How does a small helical protein grip a sheet whose exposed face mixes greasy and polar side chains, bordered by loops rich in proline and tyrosine? It must cover the greasy parts without stranding polar groups away from water. That is the problem posed by this target, a DUF35 domain-containing protein from Sphingomonadales.

Target sequence: MTGNSPSTGQPVVEGLFTFADGRIALTGSLCSGCGAQYFPRVEGCRDPSCASGELADCELPRSGTLYSYSWQAYRPPDLYPADDWQPYALGTVELSPGLRVLSRLDVPRSDLSIGMVLELGADVLARTDDAPVIGYVFRQGAAN

Starting minibinder, 94 residues: QTRADRRYEEALAELRRQGKKKMAKALEYIHEIDPAFAEIVVELMRSPDPRAQYPALIPPPEEEPEYSEDDEEEYDYGGNPAEALYMLVSLMRR

The two are predicted to dock like this:
Amino acid sequence: MTGNSPSTGQPVVEGLFTFADGRIALTGSLCSGCGAQYFPRVEGCRDPSCASGELADCELPRSGTLYSYSWQAYRPPDLYPADDWQPYALGTVELSPGLRVLSRLDVPRSDLSIGMVLELGADVLARTDDAPVIGYVFRQGAAN
Amino acid sequence: QTRADRRYEEALAELRRQGKKKMAKALEYIHEIDPAFAEIVVELMRSPDPRAQYPALIPPPEEEPEYSEDDEEEYDYGGNPAEALYMLVSLMRR
């Protein structure tokens, strides 16, 4: 189980998120015309009613609510890293109205509940000879 | 759900229209076993940039698999929807 947040490592995908000083932040697009946010980044505003908006990189909200999920109980194929593999959830997290982000969920199966508060975190996806590969996850937020 | 069913059917039809028979079979297989998982896969396929996003969801392979839509090989999932997912993702990159 990946309980502790990593402090160092290489992002699994350049430009999808930033990871510095142990802090991960999702990089999306913000339309200056209508305020819509997108993840991953887009080249143009996708709201058909938006007359003229420029897109800029933005840090997306760090918390949201669980919209949907599926529990992954099957080990990866032989070509994929599986030394520390354990079952986990994949799901979508609504960060703001109309903005849903697909993510791994670091939440025990028995705790998963649609609408639960989740918060962005970093996790080690794989280990290499050089440095850990870092990805983003959503974890259970402060409940009480 | 009606909306999720519609999105699944649209994704499947588009794959077939594009001649992506192995991806379509993989998606059908996942849907039969775990409809909620198929919904997640469809969401990935509808991502603005699925190639950038999927590696954050699934660790990269130690070696690139040699799946192809055009080869004569029949892929067997062995009752494992993860095999179907990983094949589908690999074909999506091409």

All structures and binding effects here are computed estimates that only experiments could confirm. Each variant is compared with the parent sequence, the best design so far. Target residues are labelled as such; all others are the binder's.

## Variant 1

Q: What does A36H+L57A do, in helices 3 and 4?

A: It is far less likely to bind, by the model, and has no reliable pose. L57 lies against target L90, L102 and S103, so alanine probably leaves a hollow. Histidine also adds bulk where A36 grazes target Y69 and S70.

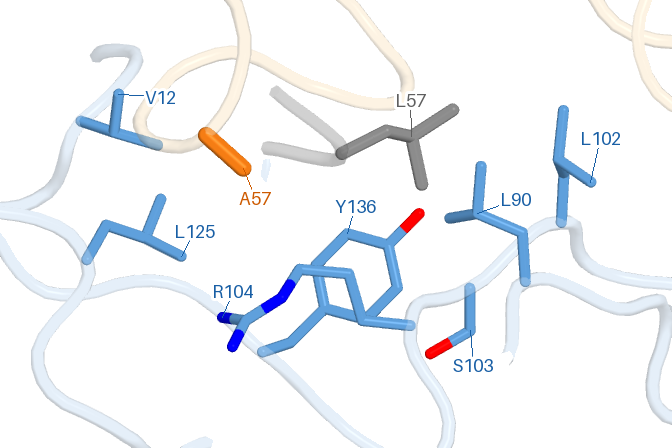
L57A near target L90, L102 and S103, with the old side chain gray, the new one orange and target residues blue. Only one of the repeated predictions is pictured each time, with dashes for its possible hydrogen bonds; the discussion ignores those that don't recur across predictions.

## Variant 2

Q: How does F37E+P55S fare, in the same helices?

A: It comes out far behind in the prediction, with no dependable pose. F37 covers target S70 and Q72, and P55 rests on target V13. Both changes trade nonpolar surface for groups that prefer water, a plausible cost.

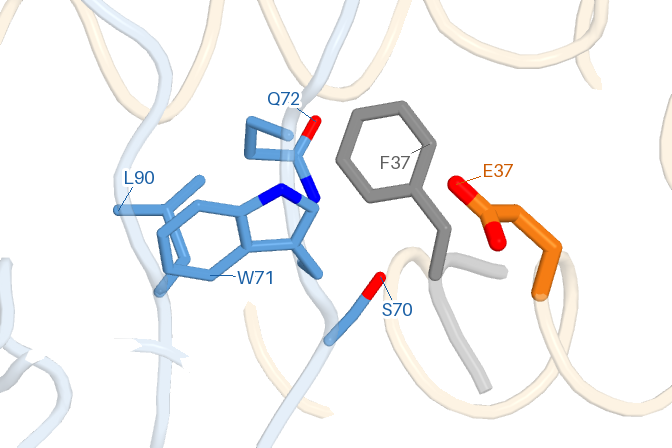
F37E near target S70, Q72 and L90.

## Variant 3

Q: What follows from H31Y+I58F+P59G+E83N?

A: It is predicted to bind more tightly and becomes the parent sequence. I58 only brushes target Y80, whereas the larger F58 reaches target L90. G59 exchanges proline's contact with target P81 for a backbone hydrogen bond to target Y80. N83 gives up packing on target P77 and hydrogen-bonds to target D78, which glutamate would tend to repel. Position 31 makes no lasting contact. No single change can take the credit.

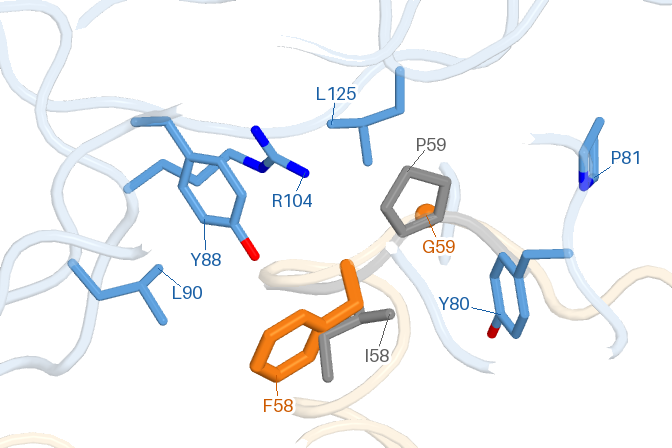
I58F+P59G near target Y80, P81 and L90.

## Variant 4

Q: What about R3H+E39S, in helices 1 and 3?

A: The pair is expected to hurt. H3 gains only a graze of target Y67, while S39 loses glutamate's light touch on target S68. Elsewhere, L57's backbone hydrogen bond to target R104 disappears, so the cost may be indirect.

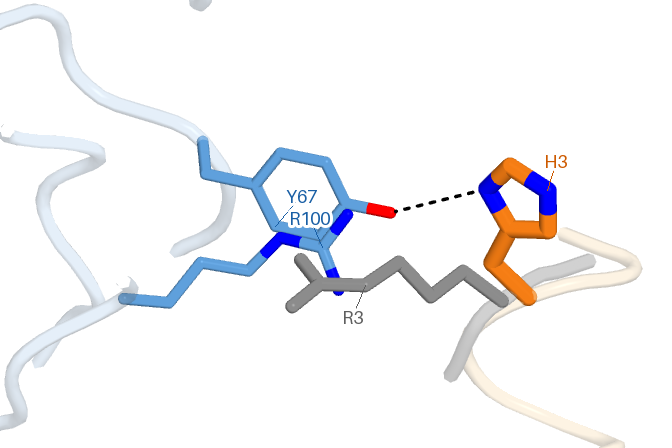
R3H near target Y67 and R100.

## Variant 5

Q: How does S47W+L57Q+N80E+P81I compare?

A: It is predicted to destabilize the complex severely, and no trustworthy pose emerges. Glutamine puts a polar amide where L57 meets the target's leucines. Glutamate cannot donate hydrogen bonds as N80 can to the backbone of target R75 and P76. P81's fit against target Y74 is also at risk, and S47 gains considerable bulk.

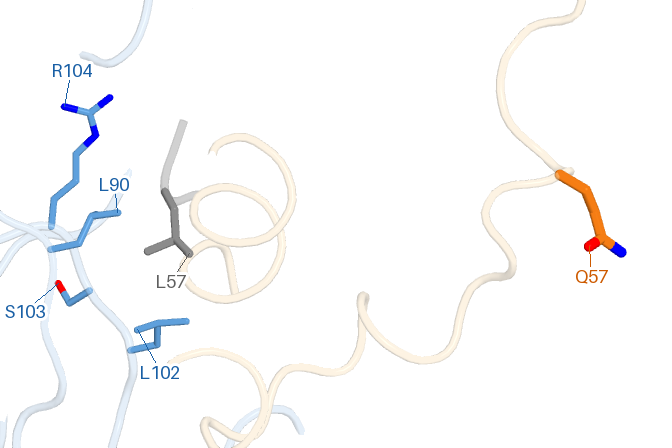
L57Q near target L90, L102 and R104.

## Variant 6

Q: What happens with E43L+L44I+D49Y+Q53V?

A: The prediction puts it far behind, in a different pose. Positions 43 and 44 leave target L102 and merely skim target V13. Positions 49 and 53 abandon target P40, with Y49 moving to target T128 and V133, and V53 to target V12 and L125. Q53's hydrogen bond to target Y136 goes too. Extra grease apparently cannot replace a specific fit.

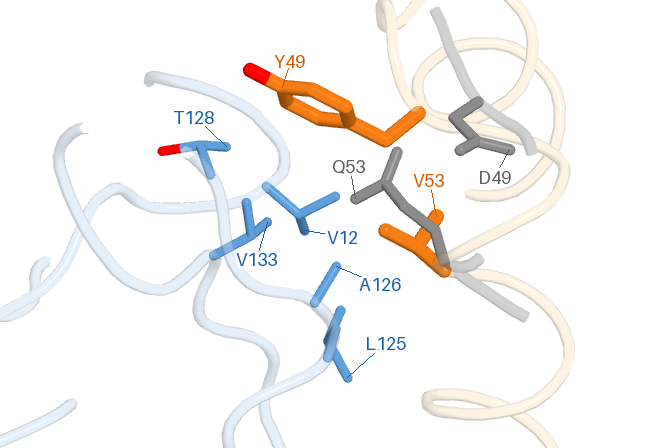
Q53V+D49Y near target V12, L125, T128 and V133.

## Variant 7

Q: What does I40V+N83Y bring, in helices 3 and 5?

A: Much weaker binding is predicted, and the pose shifts. The shorter V40 keeps target L90 but trades target G91 for L102. Y83 leans on target P77, giving up asparagine's hydrogen bonds to target D78. Either change could unsettle the fit.

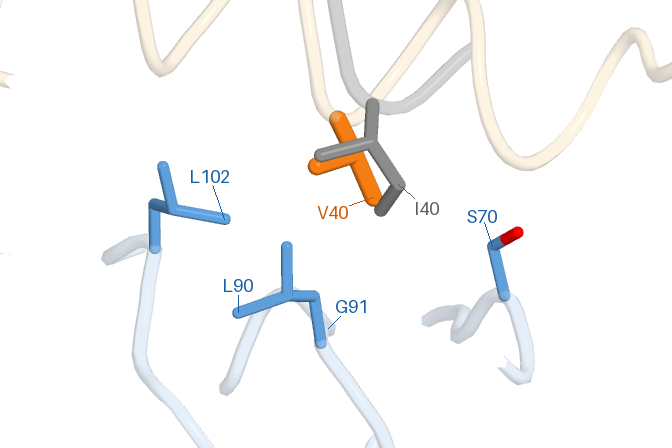
I40V near target L90, G91 and L102.

## Variant 8

Q: How does P55Y+A82S fare, in helices 4 and 5?

A: It is more likely to bind, by the model, and is the new parent sequence. Oddly, both positions loosen: Y55 only grazes target V13, and S82 only brushes target P77 and its neighbors. The benefit may lie elsewhere, since F37 gains target L90, F58 gains target P76, and D34 hydrogen-bonds to target S70, although G59 loses its hydrogen bond.

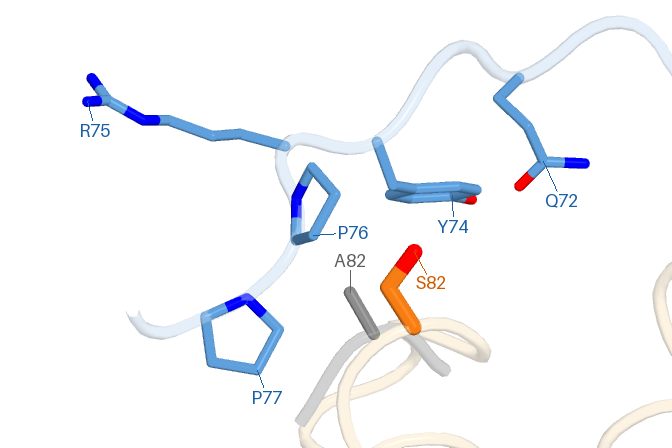
A82S near target Q72, Y74 and P77.

## Variant 9

Q: What comes of R7H+F37H+Q53R+G79A?

A: It is expected to hurt badly, leaving no credible pose. Removing R7 might ease repulsion from target R100, but histidine is a more polar cover than F37 for target Q72 and L90. Arginine also brings charge where Q53 meets target P40, and alanine restricts the loop at G79.

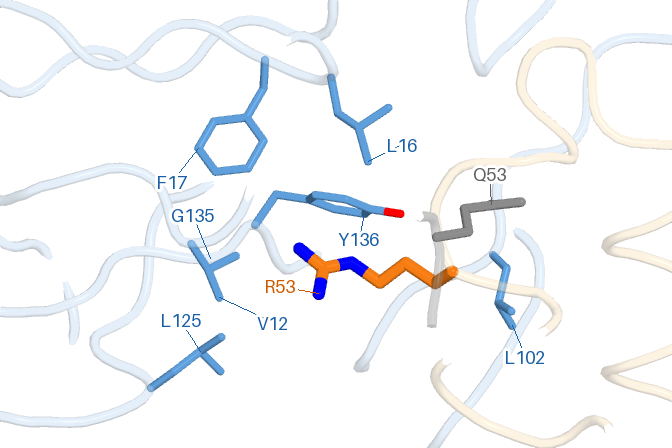
Q53R near target L16, L102 and Y136.

## Variant 10

Q: And F37W+E39Q+E43Q+L57Q, in helices 3 and 4?

A: Binding is predicted to be far weaker, with the pose unresolved. Tryptophan may crowd F37's site, Q43 cannot keep the salt bridge to target R100, and Q57 again sets an amide against leucines. E39 has little contact to lose.

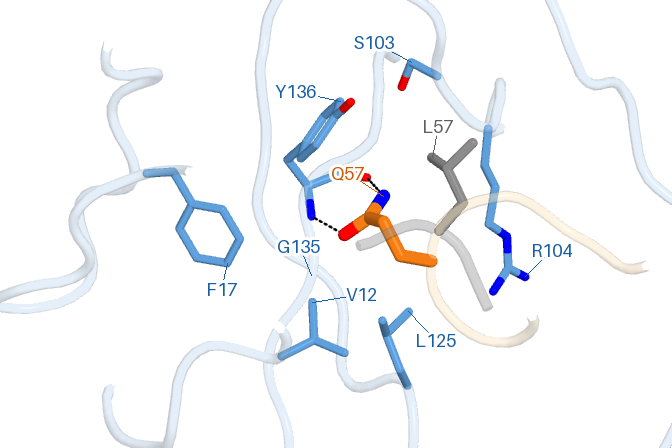
L57Q near target S103, R104 and Y136.

## Variant 11

Q: What is the effect of A36I+E43K+P81S+S82M?

A: It comes out behind in the prediction. K43 forfeits the salt bridge and puts like charge beside target R100, though it hydrogen-bonds to that residue's backbone. I36 fits less closely on target S70, and S81 loses target Y74. M82's new packing on target Q72 and P76 seems not to compensate.

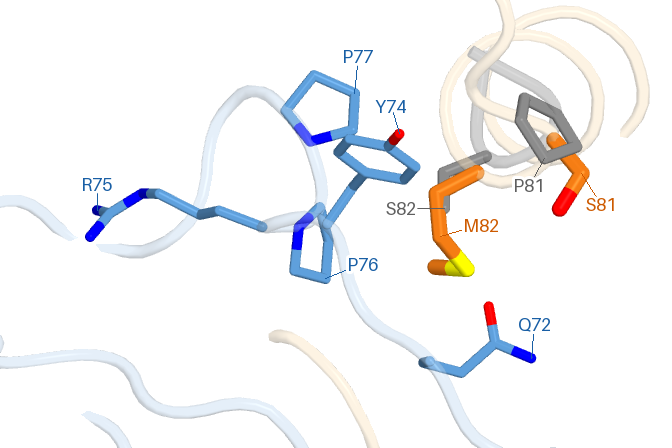
S82M+P81S near target Q72, Y74 and P76.

## Variant 12

Q: What does T2S+A52L do, at the N-terminus and in helix 4?

A: The prediction is essentially unchanged, so the parent sequence stays. L52 adds target V13 to alanine's contact with target L16, but F37 loses target L90, so gains and losses may cancel. Position 2 stays clear of the target.

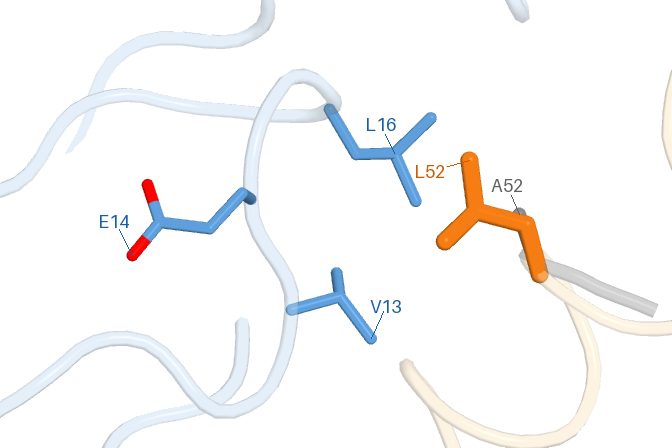
A52L near target V13 and L16.

## Variant 13

Q: What about E28A+I33K, both in helix 2?

A: It is about as likely to bind, by the model, and is not kept. Neither position holds onto the target before or after, which probably explains why the altered charges matter so little.

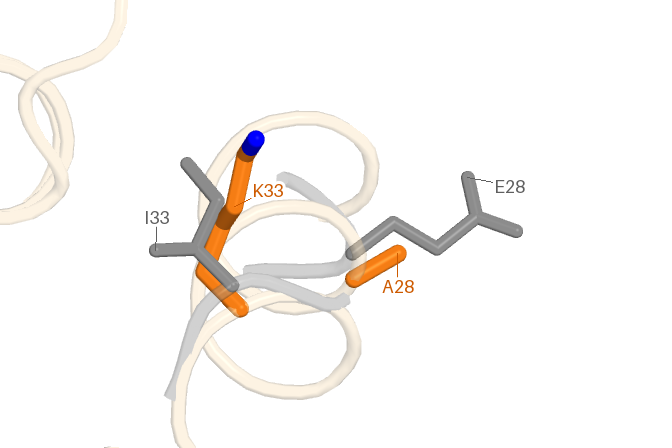
I33K+E28A, with no target residue near enough to draw.

## Variant 14

Q: How does L44R+L57R compare, in helices 3 and 4?

A: Strong destabilization of the complex is predicted, with no reliable pose. Both leucines rest on target L102. Arginines would have to shed water to cover it, and would approach the positive target R100 and R104.

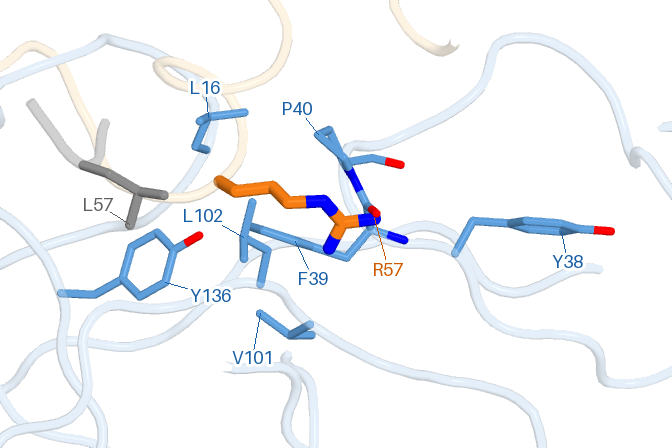
L57R near target L16, P40 and L102.

## Variant 15

Q: What follows from E39Q+L57Y+P81G+Y86W?

A: The model finds it much less likely to bind. Y57 gains target Y88 and hydrogen-bonds to target R104, but leaves target L102. G81 loses target Y74, W86 keeps target P77 without tyrosine's hydrogen bond to target D78, and Q39 makes no lasting contact. The new interactions seem poor substitutes for the old.

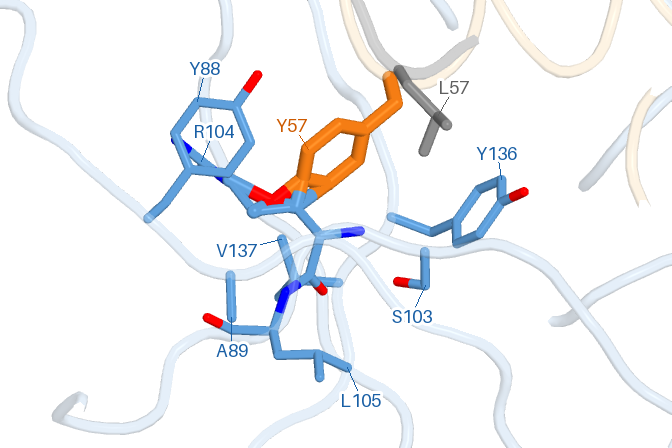
L57Y near target Y88, S103 and R104.

## Variant 16

Q: What happens with L44M+Y54R, in helices 3 and 4?

A: It falls far behind in the prediction, and the pose moves. M44 leaves target L102 and just reaches target L16, while R54 loses tyrosine's slight contact with target P77. Methionine is greasy too, so shape may matter, though Y54R could equally be responsible.

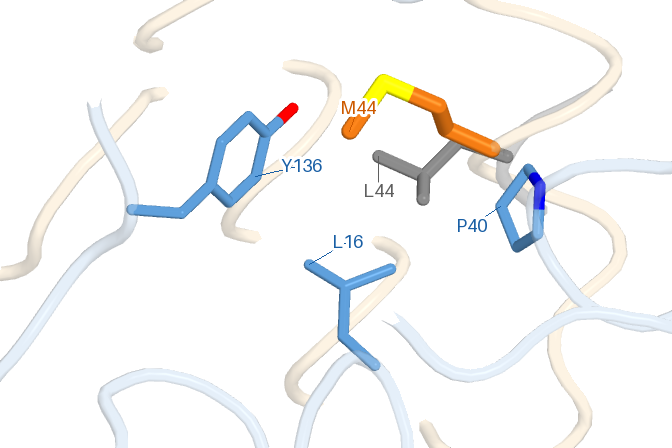
L44M near target L16, P40 and Y136.

## Variant 17

Q: How does D34G+F37H+E43A+L57I fare?

A: It is predicted to bind far more weakly. G34 loses the hydrogen bond to target S70, H37 only skims target Q72, and A43 loses the salt bridge. I57 keeps target L102 but, like H37, no longer covers target L90. These losses probably add up.

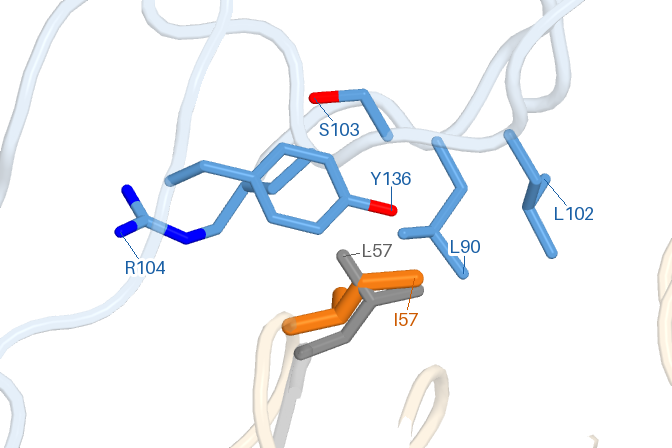
L57I near target L90, L102 and S103.

## What this target wants

The best design is variant 8, carrying H31Y+P55Y+I58F+P59G+A82S+E83N. It comes out ahead of the start in the prediction, with a confidently modelled interface.

Final sequence: QTRADRRYEEALAELRRQGKKKMAKALEYIYEIDPAFAEIVVELMRSPDPRAQYYALFGPPEEEPEYSEDDEEEYDYGGNPSNALYMLVSLMRR

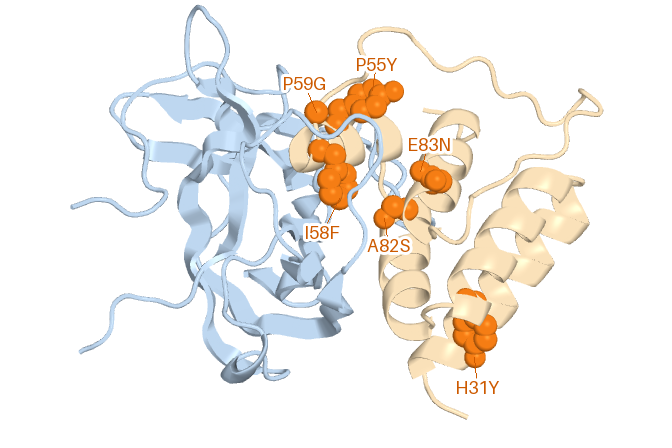
The final complex, target pale blue and binder pale orange, with side chains that differ from the start as orange spheres.

The predictions favor a nonpolar center over target L90 and L102: phenylalanine at 37, isoleucine at 40, and leucine at 44 and 57. Every variant altering one of these falls far behind, though always alongside other changes. Phenylalanine at 58 extends this cover to target P76, L79 and Y88.

Around that center, the predictions favor polar partners: D34 for target S70, acidic E43 for target R100, and Y86 for target D78. P48 and Q53 rest on target P40, and P81 on target Y74, while positions 2, 28, 33 and 52 appear tolerant of the changes tried.

The predictions argue against charged or polar groups in the center, and against assuming that a similar greasy side chain, or an added contact, will preserve the fit.